# Nanobody design against a Halolamina Roadblock/LAMTOR2 domain

This site posed a mixed chemical problem: small hydrophobic patches on two helices lay among acidic side chains, so a binder had to cover nonpolar surface while giving nearby carboxylates polar partners. The target was a Roadblock/LAMTOR2 domain-containing protein from Halolamina, possibly a single domain of it. All structures and binding effects here were computed, and none was measured.

Target sequence: MSELDAEPIHTALADRLGTALRGVIVYDGTGIDHSLRADVADQYTEEAVRSFVDNSIVHQLDAPTVEESFELGSLEAVVRTFERSWVVRVADGPKRGCLFSVERDEDVTMAAVEDGIEIVQDVLPE

Starting nanobody: QVQLVESGGGLVQAEGSLRLSCLVSGDMSNFLLIGWYRQAPGKQREFVARILRKGRIDYADSVRGRFTISKDNSKKTLYLQMGSLQPEDTAVYYCRLLTRDDYWGQGTQVTVSS

Predicted starting complex, target first:
């Protein structure tokens, strides 16, 4: 499937993450689609969303070097931990993947983030 | 267009078993998730169990170990095998299919008597 659609992925993640889910961005090269919680959508411009995607693609292109050096298997996801949120990238090819962001609060743990990674991996096409 | 029709609900004694079925009319080959949700009187609809596109199965903590979700692609049917039923499992059970669109069935009543 070449058509980008963040909304169903948002729905699948929301069953686990609830209101802590801040948003979902899917990308394929220059193509982007996103589904952001309303307050988050007010916070970010389209340019900011593009910058997150471009940065993520740059890091995805480095994955083969890391995989070869460490012999730990394929790099599946990257979790960036910020003071108030986790931002998670799940790669689905050299320039394709999914970003999602989760509130860091007392009731949300890394187990929820790990579940989110597995959910995204399961729903993304091969 | 997809339609979902649940069946198999009914009255059962506590500690009993029941098997729900959900017949899918239409194309389900592109689903992201298919699953069961329930709503008890006066409560919000809650997640029960689901199967994701590549086979990951999730259960709510309250049913883990007692319920088993499965599907038969050739029959286009989703199942929920419910064991060790308790009165708190009493609810209307809904089938859900998520593709680009979000489809729900009409629901089937499960009543567990003590």

Numbering runs sequentially along each chain rather than following an antibody scheme. Each design was made from, and compared with, the best one so far, called the template. Residues belong to the nanobody unless marked as the target's.

## CDR2 and the target's C-terminal helix

The first design carried R56H. In CDR2, R56 formed salt bridges with target D115 and E118, lay against target E118, I119 and D122, and hydrogen-bonded to D122 through its backbone. Predicted affinity fell sharply, and no reliable binding pose emerged. Histidine is shorter and mostly neutral, so it probably could not bridge the carboxylates.

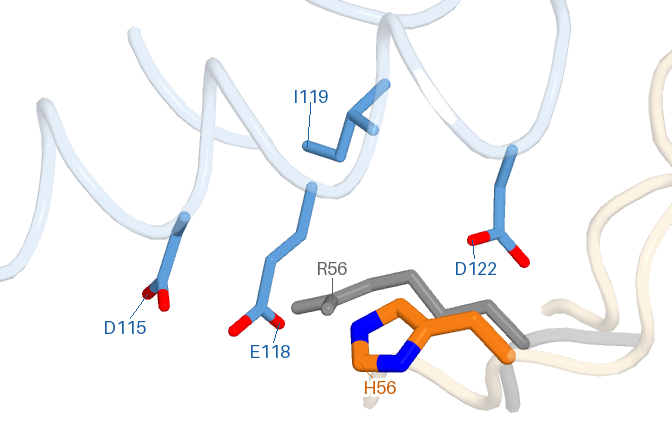
R56H beside target D115, E118, I119 and D122, with the old side chain gray, the new one orange and target residues blue. Dashes in these pictures mark polar contacts in a single prediction; the text goes by what most predictions agree on, which may be fewer bonds.

G55K and R56Y came next, replacing a glycine that only grazed target D122 and the same bridging arginine. This was a far poorer predicted binder, with no dependable pose. Tyrosine cannot form salt bridges, and losing glycine may have strained the loop, but the two effects were not separable.

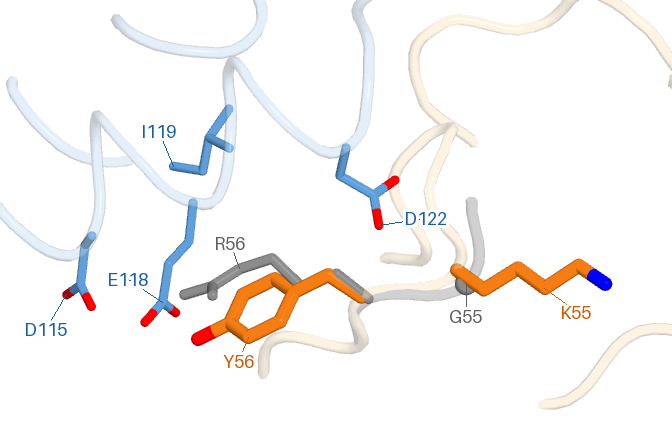
R56Y and G55K laid onto the template's pose, with target D115, E118, I119 and D122.

Another design combined K54Y in CDR2 with L98V in CDR3. K54 hydrogen-bonded to the backbone of target Q121 and L124, held target D122 and paired with target E126, while L98 rested on target P8 and T11. Computed binding went down steeply, leaving the complex uncertain. Losing either lysine's ammonium group or leucine's reach could have been responsible.

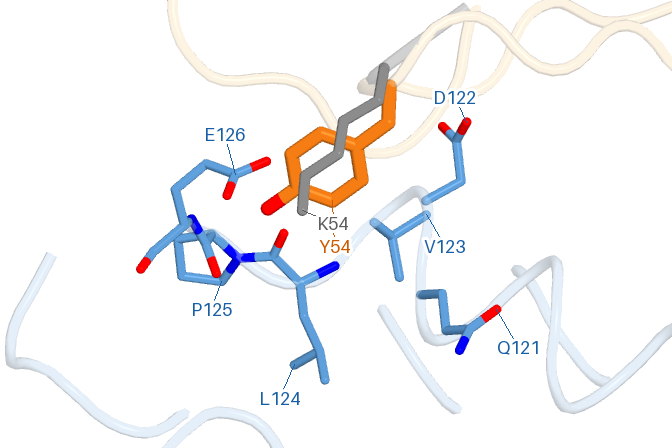
K54Y superimposed on the template's pose, near target Q121, D122, L124 and E126.

L52F and L98F exchanged two leucines for aromatic rings. L52, in CDR2, sat against target I119, D122 and V123, and L98 covered target P8 and T11. The predicted effect was strongly negative, and the nanobody could not be placed with confidence. One or both rings may have been too bulky for these helical surfaces.

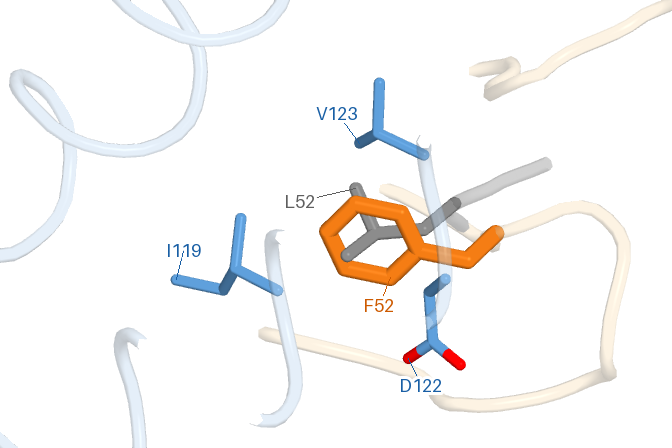
L52F with target I119, D122 and V123.

K54I was paired with T99W, changing the lysine at the end of the target's helix and a CDR3 threonine that brushed target P8. Predicted affinity fell a long way, with no trustworthy pose. Isoleucine offers the target's backbone carbonyls no side-chain donor, although crowding by tryptophan was also possible.

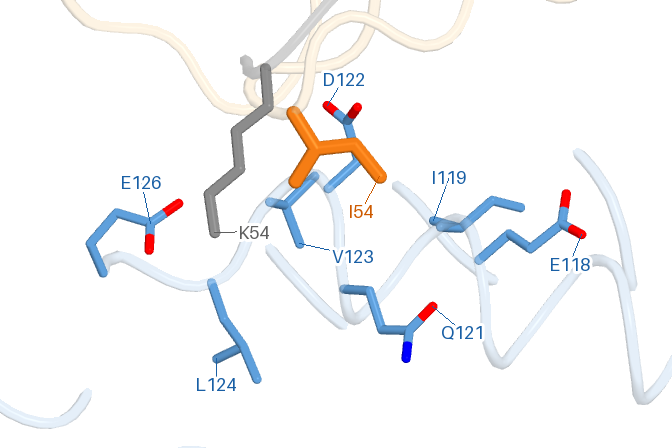
K54I overlaid on the template's pose, with target residues including Q121, D122, L124 and E126.

D58N neutralized a CDR2 aspartate that made only marginal contact with target I119. Computed binding dropped heavily, and no pose was well supported. The contacts did not explain this. One possibility is that D58 helped position the nanobody's own arginines, R50 and R56.

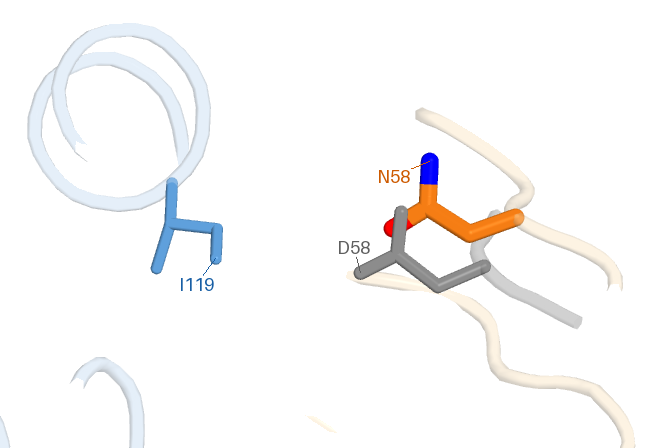
D58N next to target I119.

## The target's N-terminal helix

R50Q altered a CDR2 arginine that formed a salt bridge with target D15 and a hydrogen bond to the backbone of target A12. The result was a much poorer predicted binder without a credible pose. Glutamine can donate hydrogen bonds, but it probably lacked the charge and length needed here.

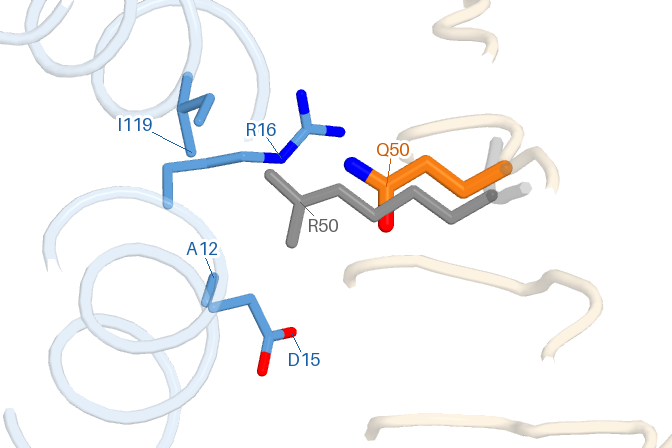
R50Q among target A12, D15, R16 and I119.

R50K and R56N changed both of these arginines, the partners of target D15 on one helix and of target D115 and E118 on the other. Predicted affinity fell markedly, and the binding mode was unresolved. The lost charge at 56 was a plausible cause, in line with R56H, though lysine at 50 may have contributed.

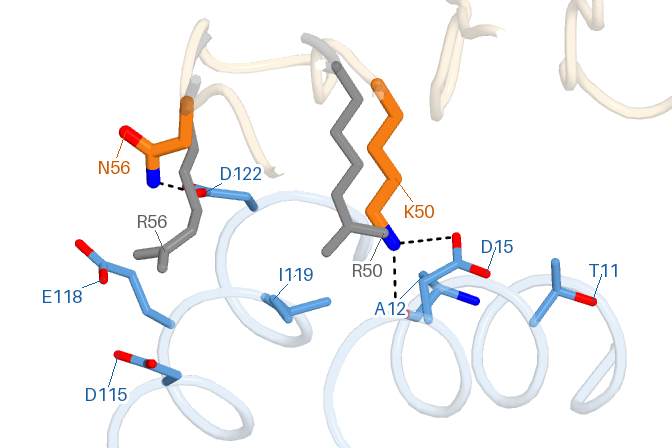
R56N and R50K with target residues including A12, D15, D115 and E118.

The next design joined G55D, at the glycine skimming target D122, to L98M, at the leucine over target P8 and T11. Its predicted effect was severely negative, again without a reliable pose. An added carboxylate could have been repelled by the acidic helix, or methionine could have fitted less well than leucine.

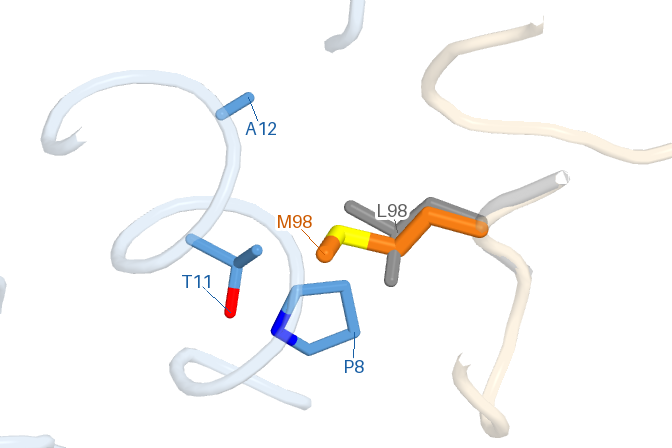
L98M placed on the template's pose, with target P8, T11 and A12.

## The edges of the interface

L33M and R100K were tested together. L33, in CDR1, packed against target A12, and R100, in CDR3, formed salt bridges with E3 and D5 in the target's N-terminal loop. Predicted affinity rose, and this design became the template. M33 kept the contact with A12, whereas K100 lost the salt bridges and only brushed target D5 and P8. Those bridges thus seemed dispensable. Flexible methionine may have fitted the helix better, but neither substitution could be credited alone.

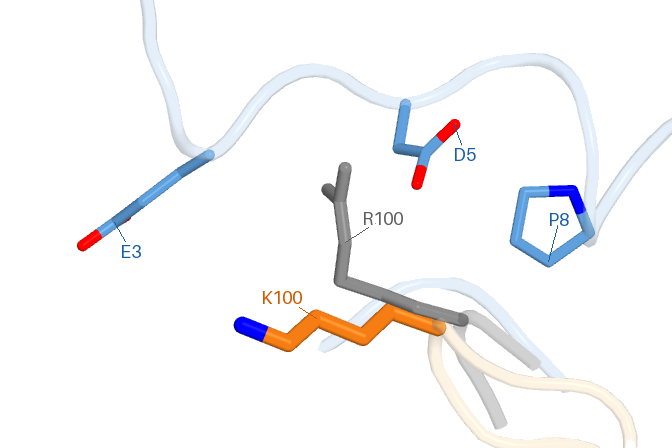
R100K near target E3, D5 and P8.

S29D put a negative charge on a CDR1 position that had no lasting contact with the target. Computed binding stayed about level, and the template was kept. D29 made no lasting contact either, so its charge was probably too distant to matter.

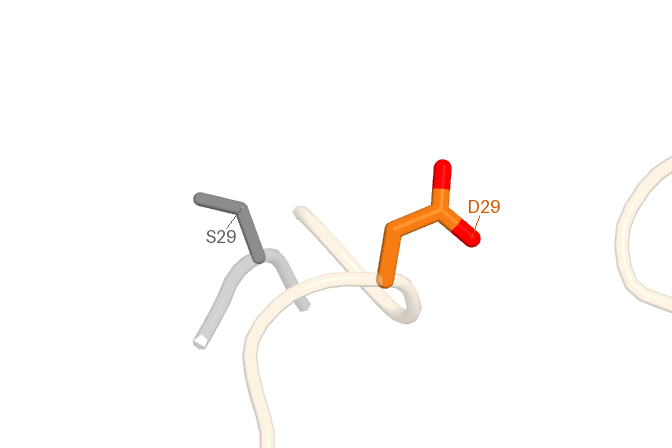
S29D, with no target residue close enough to be drawn.

D58L and R96S replaced two lightly contacting residues: D58 near target I119, and R96 of CDR3 near target T11 and D15. Predicted affinity fell drastically, and no convincing pose remained. Such faint contacts did not account for the loss, though it echoed D58N and might also have reflected the removal of a positive charge near D15.

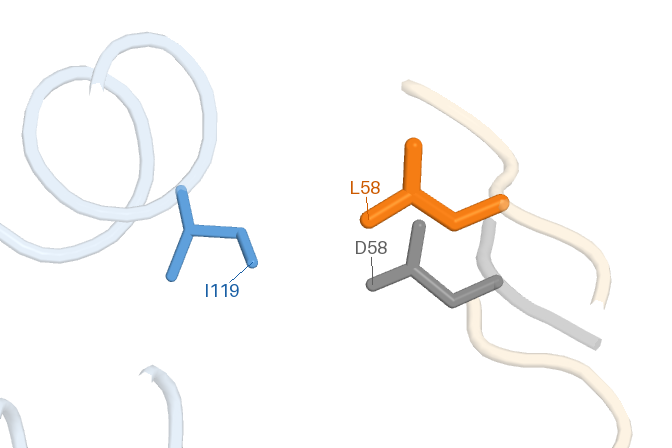
D58L beside target I119.

## The CDR loops across both helices

K54N was combined with L98V. In this template K54 still bonded to the backbone of target Q121 and L124 and touched target D122 and E126, while L98 lay on target P8 and T11. The design was a far poorer predicted binder with no settled pose. Both new side chains were shorter, and either may have failed to reach its partners.

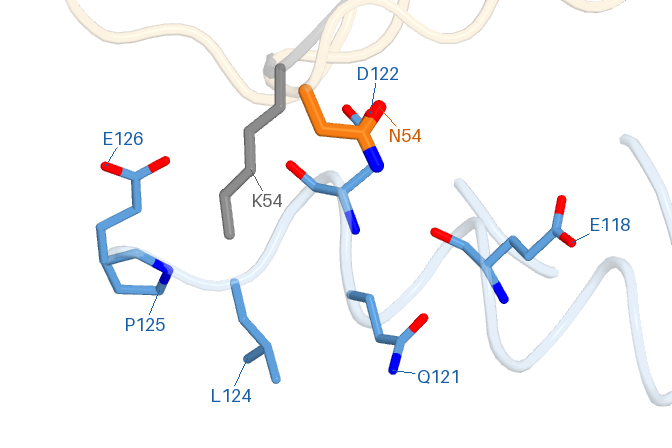
K54N laid onto the template's pose, near target Q121, D122, L124 and E126.

R50K and L98I were conservative changes to the arginine holding target A12 and D15 and the leucine covering target P8 and T11. Computed binding went down substantially. K50 retained the hydrogen bond and salt bridge, but I98 touched only P8, and both L32 and R53 lost their packing against target V123. The nanobody may have shifted slightly, through either substitution.

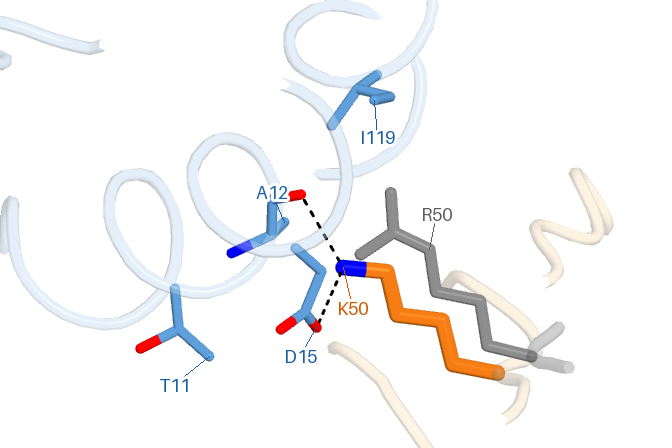
R50K with target T11, A12, D15 and I119.

R56K kept the positive charge at the position that bridged target D115 and E118 and lay along target I119 and D122. The predicted effect was strongly negative. K56 still touched E118 and D122 and kept its backbone hydrogen bond, but both salt bridges and the I119 contact were gone. Charge alone appeared insufficient: arginine's longer reach and broad guanidinium group probably let it span the two carboxylates.

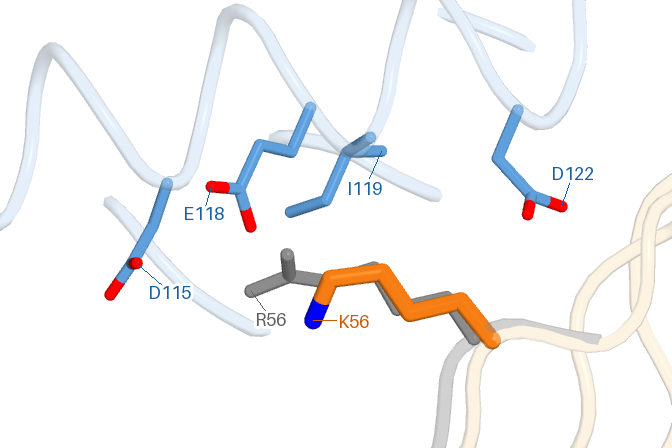
R56K facing target D115, E118, I119 and D122.

R53Y came with L98F. R53, in CDR2, hydrogen-bonded to target D122 through its own backbone and to the backbone of target V123, and rested on target V123 and P125; L98 met target P8 and T11. Predicted affinity fell steeply, and the pose was indeterminate. Tyrosine may have missed the bond to V123, or phenylalanine may have crowded the other helix.

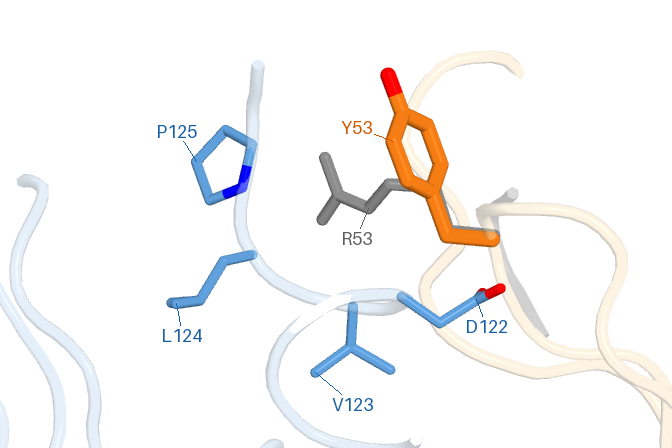
R53Y superimposed on the template's pose, with target D122, V123, L124 and P125.

K54N and R56K together changed the lysine bonded to target Q121 and L124 and the arginine paired with target D115 and E118. Computed binding went far down, with no secure pose. R56K had been very costly by itself, so this revealed little about asparagine at 54.

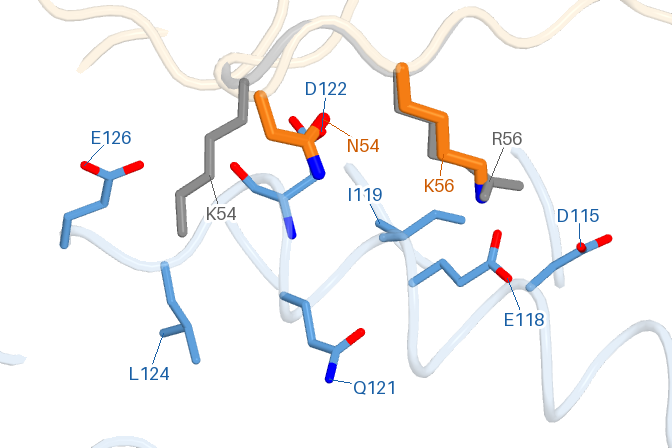
K54N and R56K overlaid on the template's pose, with target D115, E118, Q121, D122 and L124 among the residues drawn.

R53M gave a long, uncharged side chain to the position contacting target D122, V123 and P125. It was a poorer predicted binder, though the loss was more moderate. M53 kept the backbone bond to D122 and the packing on V123, but lost the hydrogen bond to V123 and the contact with P125. Arginine's polar tip therefore seemed useful at the end of this helix.

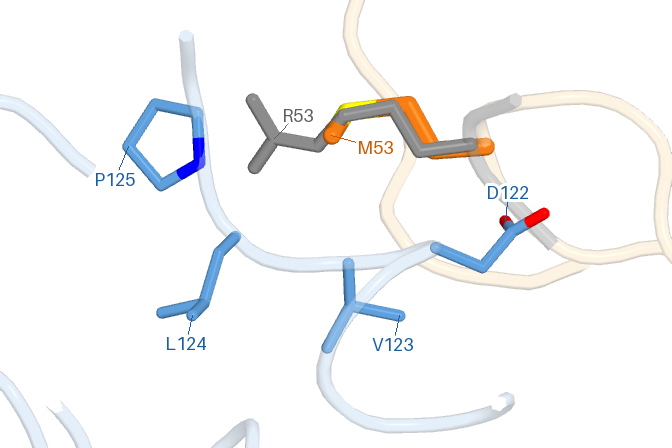
R53M against target D122, V123, L124 and P125.

L32V shortened a CDR1 leucine that touched both helices, at target P8 and V123. Predicted affinity rose, and the design became the template. V32 kept both contacts, and K54 gained a backbone-to-backbone hydrogen bond with target D122. The smaller side chain may have let CDR2 settle closer to the helix.

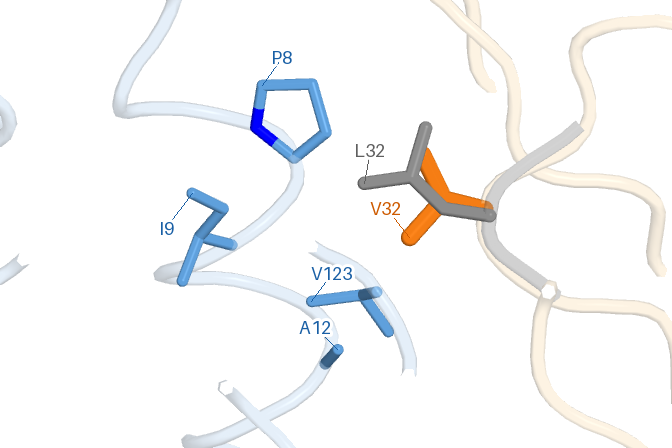
L32V among target P8, I9, A12 and V123.

## The interface as a whole

The best design overall carried L32V, L33M and R100K. It was a far better predicted binder than the start, although its modelled interface was only moderately confident.

Final nanobody: QVQLVESGGGLVQAEGSLRLSCLVSGDMSNFVMIGWYRQAPGKQREFVARILRKGRIDYADSVRGRFTISKDNSKKTLYLQMGSLQPEDTAVYYCRLLTKDDYWGQGTQVTVSS

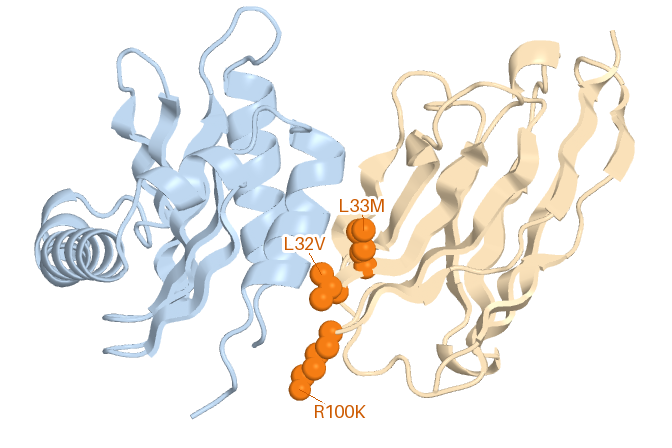
The final complex, with the target pale blue, the nanobody pale orange and the side chains that differ from the start as orange spheres.

The predictions favored a basic CDR2 against the target's C-terminal helix: arginine at 56 for target D115 and E118, and arginine at 53 for the backbone of target V123. K54 also bonded to the helix end, though it was never changed alone. Target D15 was held by R50, framework Y37 and, in the final model, R96, and neutral glutamine was a poor replacement at 50.

On the nonpolar patches, the predictions favored modest, nonaromatic side chains: valine at 32 between target P8 and V123, methionine at 33 on target A12, leucine at 52 on target I119 and V123, and leucine at 98 on target P8 and T11. The evidence at 33, 52 and 98 came only from paired substitutions, as did the case for keeping G55. Salt bridges to the target's N-terminal loop appeared optional. The changes most clearly to avoid were replacing R56, even with lysine, and neutralizing R50 or D58, despite how little D58 touched the target.